# Editing an antibody against a glutaredoxin family protein

The target is a glutaredoxin family protein from Planctomycetota, or possibly one domain of it.

Target sequence: MNKVTFFTKDCCPLCESAWFVVERLRGRLPFDVEKIDITDPGNRRWYAMYCNDIPVIHLNGREVFRHRVSERRLRELIESAEGGA

Starting antibody Fv, numbered sequentially along each chain: VH: QVQLVQSGGEVKKPGASVKVSCKASGYTFTKAYISWVRQAPGQGLEWMGWIFPNNGRTKYAQKVQGRVSMTIDTHTSTANMELRSLRSDDTAVYYCAKEPVPTRSRPDYTGLDVWGQGTTVTVSS VL: DVVMTQSPLSLPVTLGQPASISCRSSQSLDHKYFGSALSWFQQRPGQSPRRLIYKASTRASGVPDRFSGSGSGTDFTLKISRVEAEDVGVYYCMQTYGFTFTFGGGTKVEIK

All structures and binding outcomes here are computer predictions, not measurements.

## Lysine in place of heavy Arg104, leucine in place of light Tyr33

Does this variant retain, exceed or fall short of the starting design's binding?

Prediction: It falls far short. Heavy Arg104 starts with a salt bridge to target Glu63, while light Tyr33 hydrogen-bonds to target Glu34 and rests against Ile36 and Trp46. Leucine lacks both ring and hydroxyl, a plausible cost, but the variant cannot be placed reliably on the target.

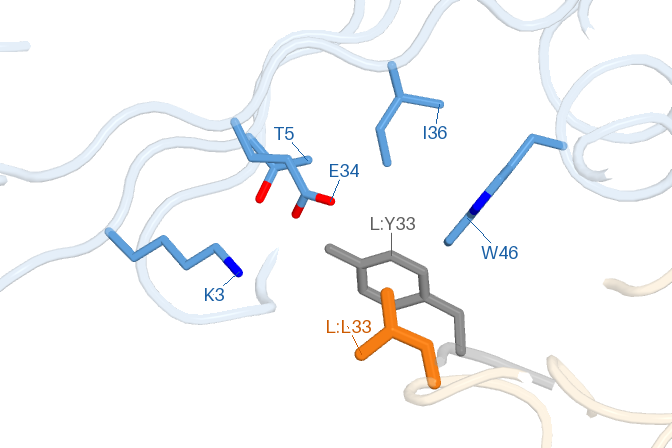
Leucine (orange) in place of light Tyr33 (gray), overlaid on the earlier pose near target Glu34, Ile36 and Trp46 (blue). The close-ups each come from a single predicted structure, whose polar contacts are dashed; some don't hold up in repeat predictions, and the text doesn't count them.

## Isoleucine in place of heavy Tyr109, phenylalanine in place of light His31, methionine in place of light Phe99

Relative to the running best, would these edits raise or lower binding?

Prediction: Lower it, most likely. Isoleucine and methionine keep their predecessors' contacts, but light Phe31 loses histidine's hydrogen bond to the target Gly42 backbone. Light Tyr33 also loses packing against target Glu34 and Ile36, so this loop may fit less closely.

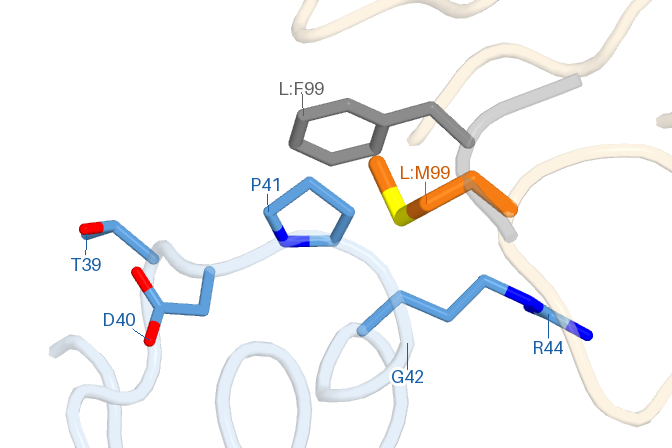
Methionine in place of light Phe99, near target Pro41 and Arg44.

## Leucine in place of heavy Asn55, valine in place of heavy Pro102

Do these edits strengthen the antibody's hold?

Prediction: No, binding weakens. Leucine only grazes target Tyr47 and cannot reproduce asparagine's hydrogen bond to it. Valine keeps proline's contact with target Met49 but trades Arg45 for Ala48. Either change could be responsible.

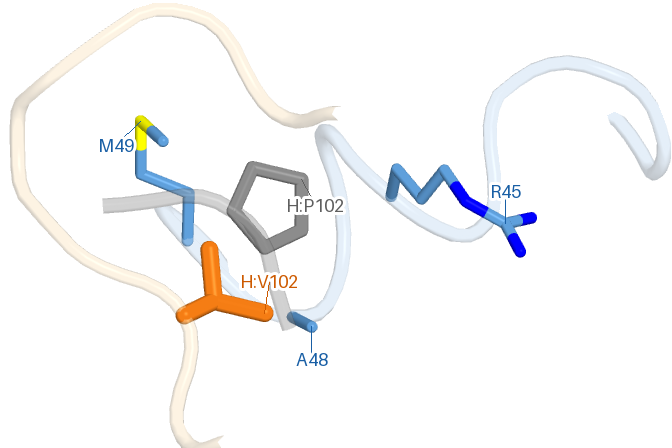
Valine in place of heavy Pro102, near target Arg45, Ala48 and Met49.

## Histidine in place of heavy Phe52, serine in place of heavy Arg57, proline in place of light Phe34

Is the binder improved by this combination?

Prediction: It appears not; binding worsens sharply. The original side chains together cover target Arg45, Trp46, Tyr47 and Ala48. Smaller replacements probably leave this helical stretch poorly packed, though no dependable complex emerges to confirm it.

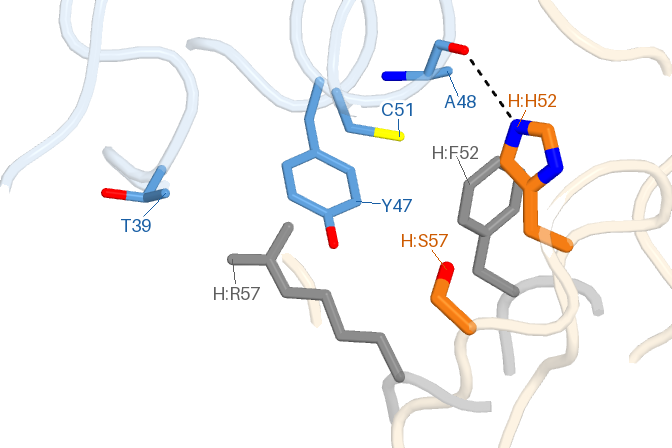
Histidine and serine in place of heavy Phe52 and Arg57, near target Tyr47 and Ala48.

## Proline in place of heavy Arg104, phenylalanine in place of light His31

Does this variant match, beat or trail the running best?

Prediction: It trails badly. Proline cannot form arginine's salt bridge to target Glu63, nor phenylalanine histidine's hydrogen bond to target Gly42. With the variant's placement uncertain, neither loss can be singled out.

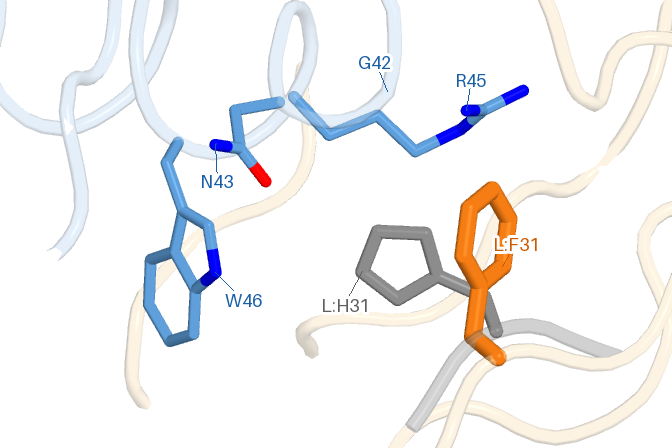
Phenylalanine in place of light His31, overlaid on the earlier pose near target Gly42 and Asn43.

## Arginine in place of heavy Tyr33, lysine in place of light Tyr33

Would replacing both tyrosines raise or lower binding?

Prediction: Lower it, by a wide margin. The heavy tyrosine lies against target Arg44 and Ala48, the light one against Glu34, Ile36 and Trp46. The new contacts are unresolved, but losing two rings and adding positive charge beside target Arg44 could both hurt.

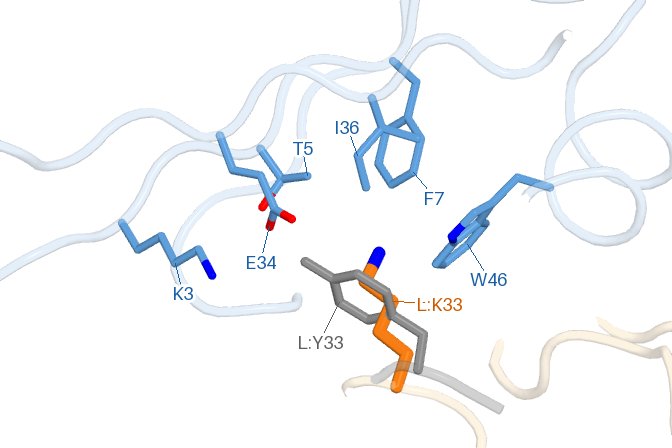
Lysine in place of light Tyr33, overlaid on the earlier pose near target Glu34, Ile36 and Trp46.

## Leucine in place of light Lys32, arginine in place of light Tyr33, isoleucine in place of light Phe99

Does this trio tighten the hold on the target?

Prediction: No, binding gets much weaker. The edits remove a lysine paired with target Glu34 and the rings that meet target Trp46 and Pro41. The replacements presumably cannot compensate, although the model settles on no trustworthy arrangement.

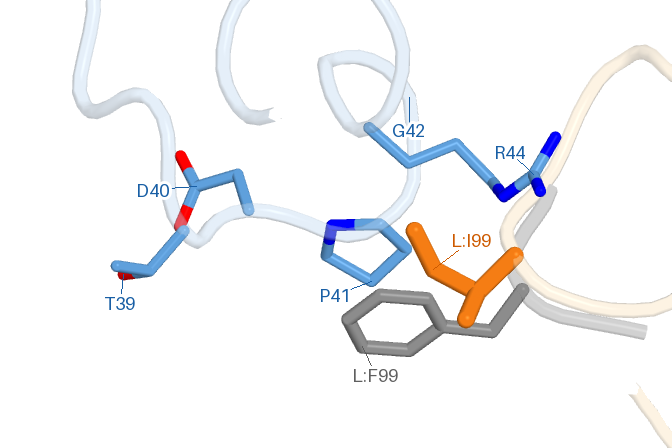
Isoleucine in place of light Phe99, overlaid on the earlier pose near target Pro41 and Arg44.

## Phenylalanine in place of heavy Tyr33, tryptophan in place of heavy Arg57

Is the binder improved by this pair?

Prediction: It appears so, and both edits enter the running best. Phenylalanine gives up a hydrogen bond to the target Arg44 backbone but still packs against Arg44 and Ala48. Tryptophan keeps arginine's contact with target Tyr47 and also reaches Arg44. A broad, neutral ring may suit that positively charged neighbor better, though the two edits' contributions cannot be separated.

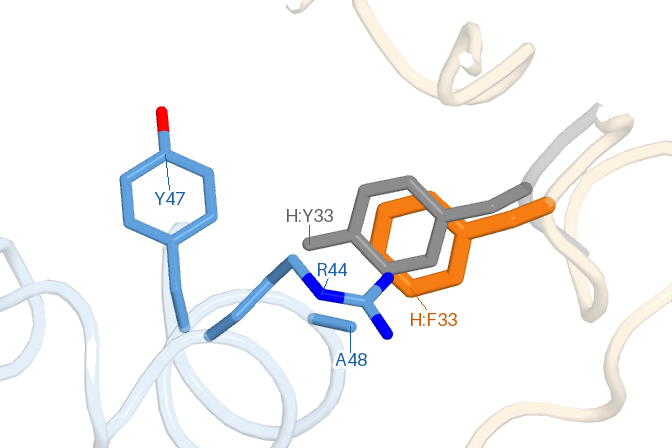
Phenylalanine in place of heavy Tyr33, near target Arg44, Tyr47 and Ala48.

## Tyrosine in place of heavy Asn54, glycine in place of heavy Tyr109

Does this variant retain, exceed or fall short of the new running best's binding?

Prediction: It falls short. Heavy Tyr54 preserves asparagine's hydrogen bond to target Asn52 and adds packing there and at Cys51. Glycine, however, removes a ring from target Arg45, which also loses a hydrogen bond to light Thr96. Those losses may outweigh the gain.

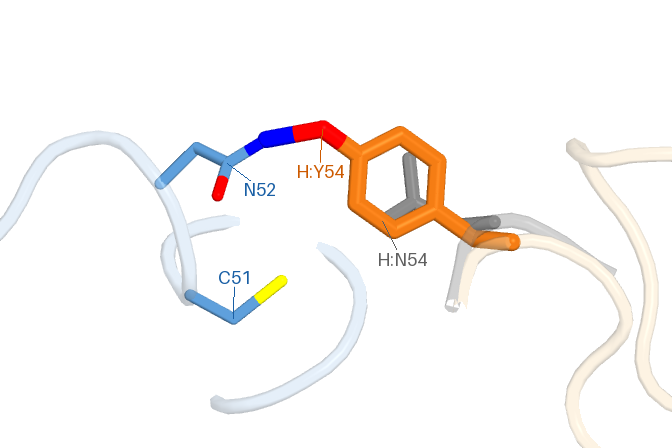
Tyrosine in place of heavy Asn54, near target Cys51 and Asn52.

## Proline in place of heavy Arg104, tyrosine in place of light Ala37

Should binding rise or fall with these edits?

Prediction: Fall, most likely. Heavy Arg104 has no persistent target contact in the running best, and proline gains none. Light Tyr37 reaches target Gly42 and Arg45, which alanine does not, and hydrogen-bonds to the Gly42 backbone. These added contacts do not explain the decline.

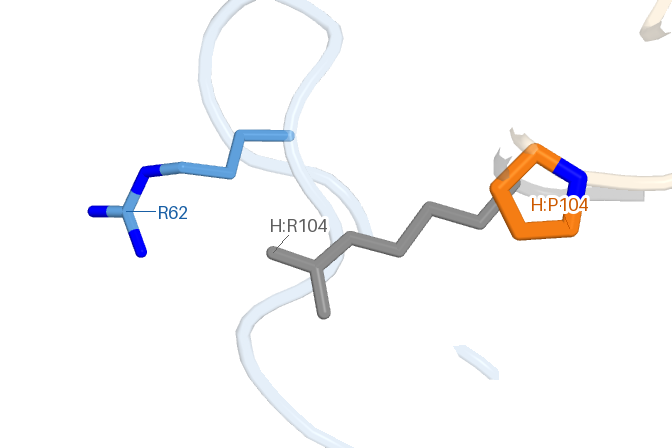
Proline in place of heavy Arg104, with target Arg62.

## Valine in place of heavy Glu99, leucine in place of light Phe34

Does this pair strengthen the antibody's grip?

Prediction: No, binding weakens greatly. Heavy Glu99 forms salt bridges with target Arg44 and Arg45, and light Phe34 sits against Arg45 and Trp46. No credible binding mode emerges, perhaps because valine leaves both arginines without that countercharge while leucine offers less packing surface.

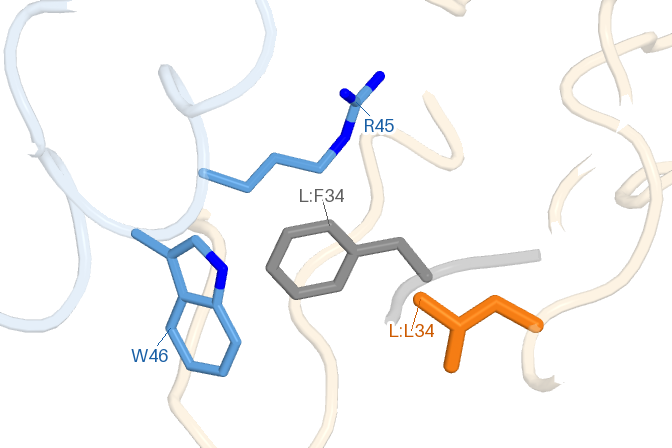
Leucine in place of light Phe34, overlaid on the earlier pose near target Arg45 and Trp46.

## Isoleucine in place of heavy Val101, threonine in place of light Tyr33

Do these edits make a better binder?

Prediction: Apparently not; binding worsens. Threonine still touches target Trp46 but seems too short to keep tyrosine's hydrogen bond to Glu34 or its packing against Ile36. Isoleucine retains valine's contact with target Ala48 and loses Met49.

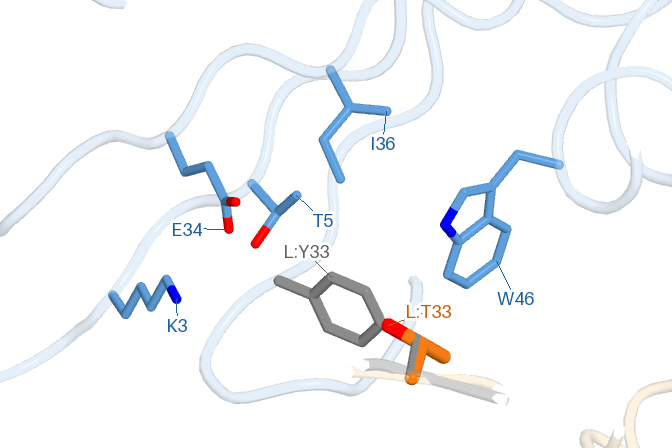
Threonine in place of light Tyr33, near target Glu34, Ile36 and Trp46.

## Aspartate in place of heavy Asn55, proline in place of heavy Arg104, isoleucine in place of heavy Tyr109

Does this variant match, exceed or fall short of the running best?

Prediction: It exceeds it, and all three edits carry forward. Aspartate keeps the hydrogen bond to target Tyr47 and adds packing, while proline meets target Met49 where arginine has no stable partner. Isoleucine touches target Arg45 less than tyrosine does, but the heavy Pro100 backbone gains a hydrogen bond to it.

The same proline and isoleucine appear in earlier losing variants, so their value may depend on the surrounding edits.

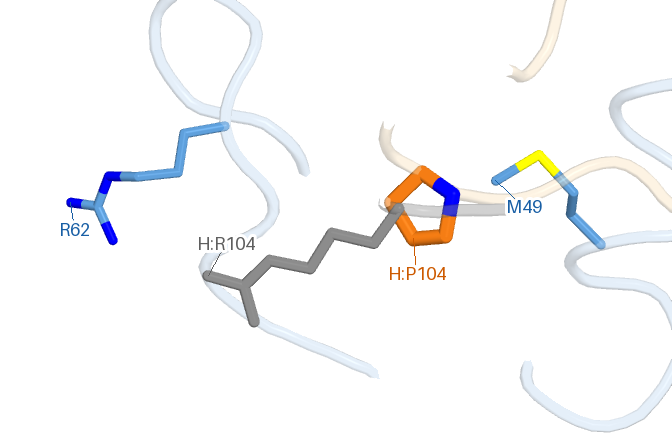
Proline in place of heavy Arg104, with target Met49 and Arg62.

## Glutamate in place of each of heavy Trp50, Pro107 and Ile109

Would these negative charges raise or lower binding?

Prediction: Lower it, steeply. Heavy Glu50 swaps ring packing for a salt bridge to target Arg44, Glu107 loses proline's faint contacts, and Glu109 gains a backbone hydrogen bond to target Arg45. Meanwhile, heavy Trp57 comes away from target Arg44 and Tyr47. The new polar contacts seem a poor substitute for aromatic packing.

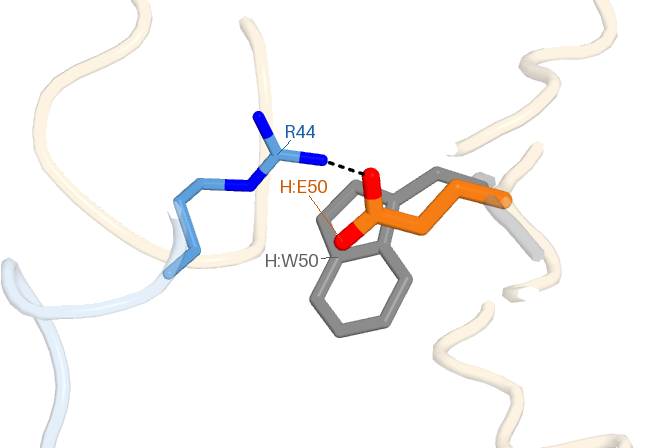
Glutamate in place of heavy Trp50, beside target Arg44.

## Serine in place of heavy Asp55, phenylalanine in place of heavy Trp57, glycine in place of light Lys32

Do these smaller residues strengthen the hold?

Prediction: No, binding becomes far weaker. Serine loses the hydrogen bond to target Tyr47, phenylalanine keeps Tyr47 but misses Arg44, and glycine drops the salt bridge to target Glu34. The antibody also shifts on the target, possibly because several anchors go at once.

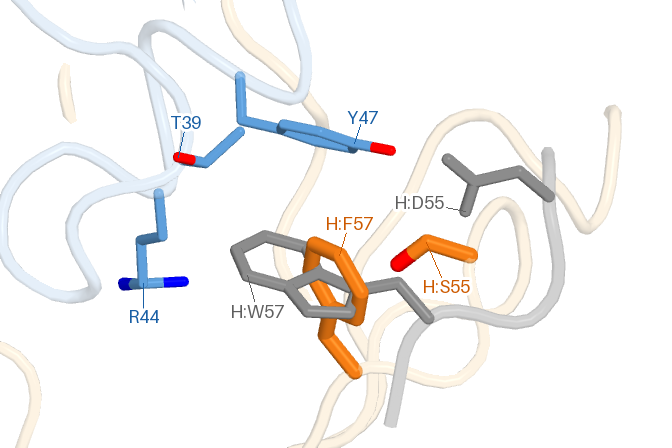
Serine and phenylalanine in place of heavy Asp55 and Trp57, near target Arg44 and Tyr47.

## Lysine in place of heavy Trp50, tyrosine in place of heavy Asn54, glutamine in place of heavy Thr110

Is the binder improved by this set?

Prediction: It appears not; binding is much worse. The original residues contact target Arg44, Asn52 and Arg45, respectively. Exchanging a ring for positive charge beside Arg44 is a likely problem, but the modelled complex is too uncertain to tell.

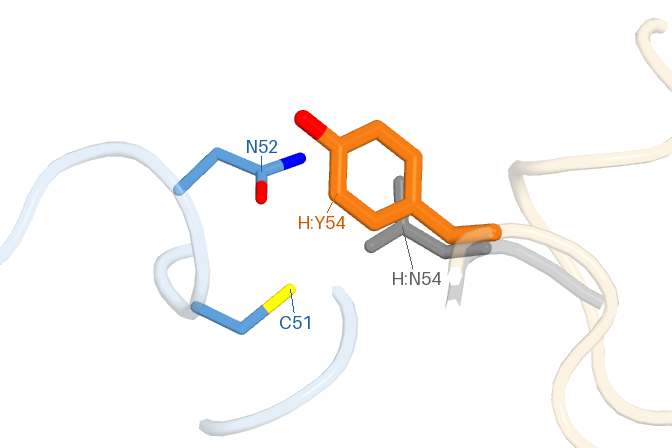
Tyrosine in place of heavy Asn54, overlaid on the earlier pose near target Cys51 and Asn52.

## Phenylalanine in place of heavy Ile109, glutamate in place of light Lys32

Does this variant equal, surpass or trail the running best?

Prediction: It trails. Phenylalanine packs more fully against target Arg45, though the heavy Pro100 hydrogen bond to that residue disappears. Glutamate turns the salt bridge with target Glu34 into a close pair of negative charges, which probably repel.

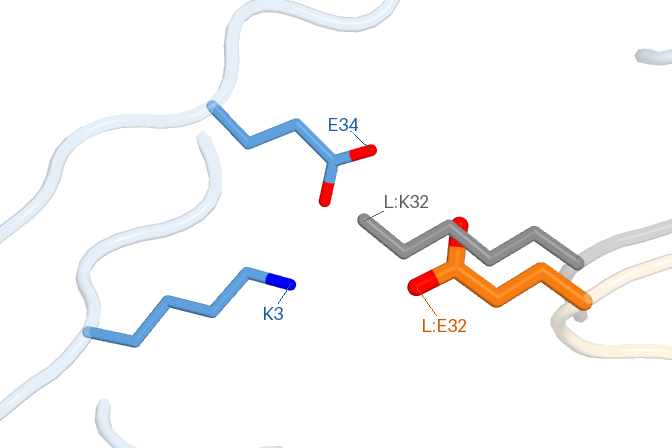
Glutamate in place of light Lys32, near target Lys3 and Glu34.

## Proline in place of heavy Asn54, glutamate in place of heavy Asp55

Would these neighboring edits raise or lower binding?

Prediction: Lower it, most likely. Glutamate keeps aspartate's contacts with target Tyr47 and reaches Cys51, but proline forfeits the hydrogen bond to target Asn52. Heavy Phe52 also loses contact with Tyr47, suggesting a disturbed loop.

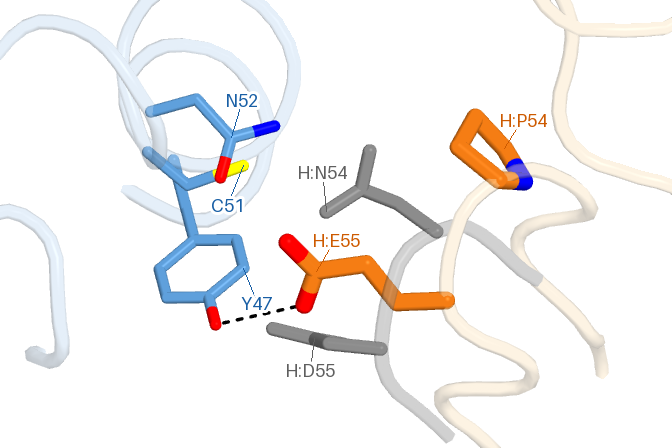
Proline and glutamate in place of heavy Asn54 and Asp55, near target Tyr47, Cys51 and Asn52.

## The final design

The overall best carries five heavy-chain edits: phenylalanine in place of Tyr33, aspartate in place of Asn55, tryptophan in place of Arg57, proline in place of Arg104 and isoleucine in place of Tyr109. Its interface is modelled with confidence, and its predicted binding is far better than the starting design's.

Final sequence: VH: QVQLVQSGGEVKKPGASVKVSCKASGYTFTKAFISWVRQAPGQGLEWMGWIFPNDGWTKYAQKVQGRVSMTIDTHTSTANMELRSLRSDDTAVYYCAKEPVPTPSRPDITGLDVWGQGTTVTVSS VL: DVVMTQSPLSLPVTLGQPASISCRSSQSLDHKYFGSALSWFQQRPGQSPRRLIYKASTRASGVPDRFSGSGSGTDFTLKISRVEAEDVGVYYCMQTYGFTFTFGGGTKVEIK

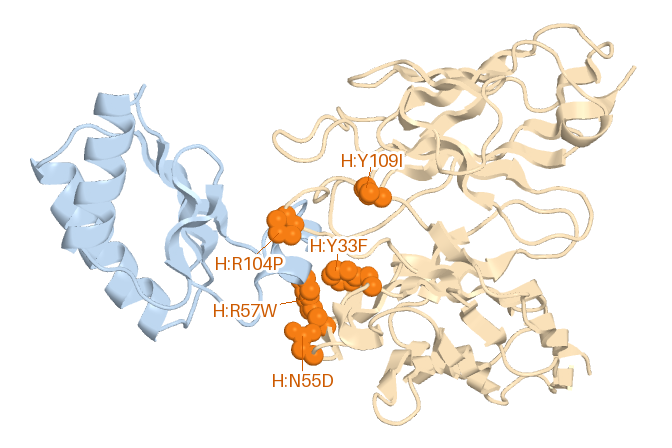
The final complex, with the target pale blue, the binder pale orange and side chains that differ from the start as orange spheres.

## What this target wants from a binder

Every variant combines edits, so preferences at single positions are inferences. The predictions favor aromatic rings around the target helix from Arg44 to Ala48, supplied by heavy Phe33, Trp50, Phe52 and Trp57 and light Phe34 and Phe101. Alongside them, acidic heavy Glu99 pairs with both target arginines, and compact heavy Pro102 and Pro104 cover target Met49.

Around that core, they favor hydrogen-bonding side chains: heavy Asn54 for target Asn52, heavy Asp55 for target Tyr47 and light His31 for the target Gly42 backbone. Target Glu34 is best served by a positive charge at light 32 and tyrosine at light 33; every variant replacing either fares worse.

The predictions argue against stripping rings from the core, removing the charge of heavy Glu99, or placing like charges beside target Arg44 or Glu34. They favor keeping the aromatic packing even where giving it up would add a salt bridge.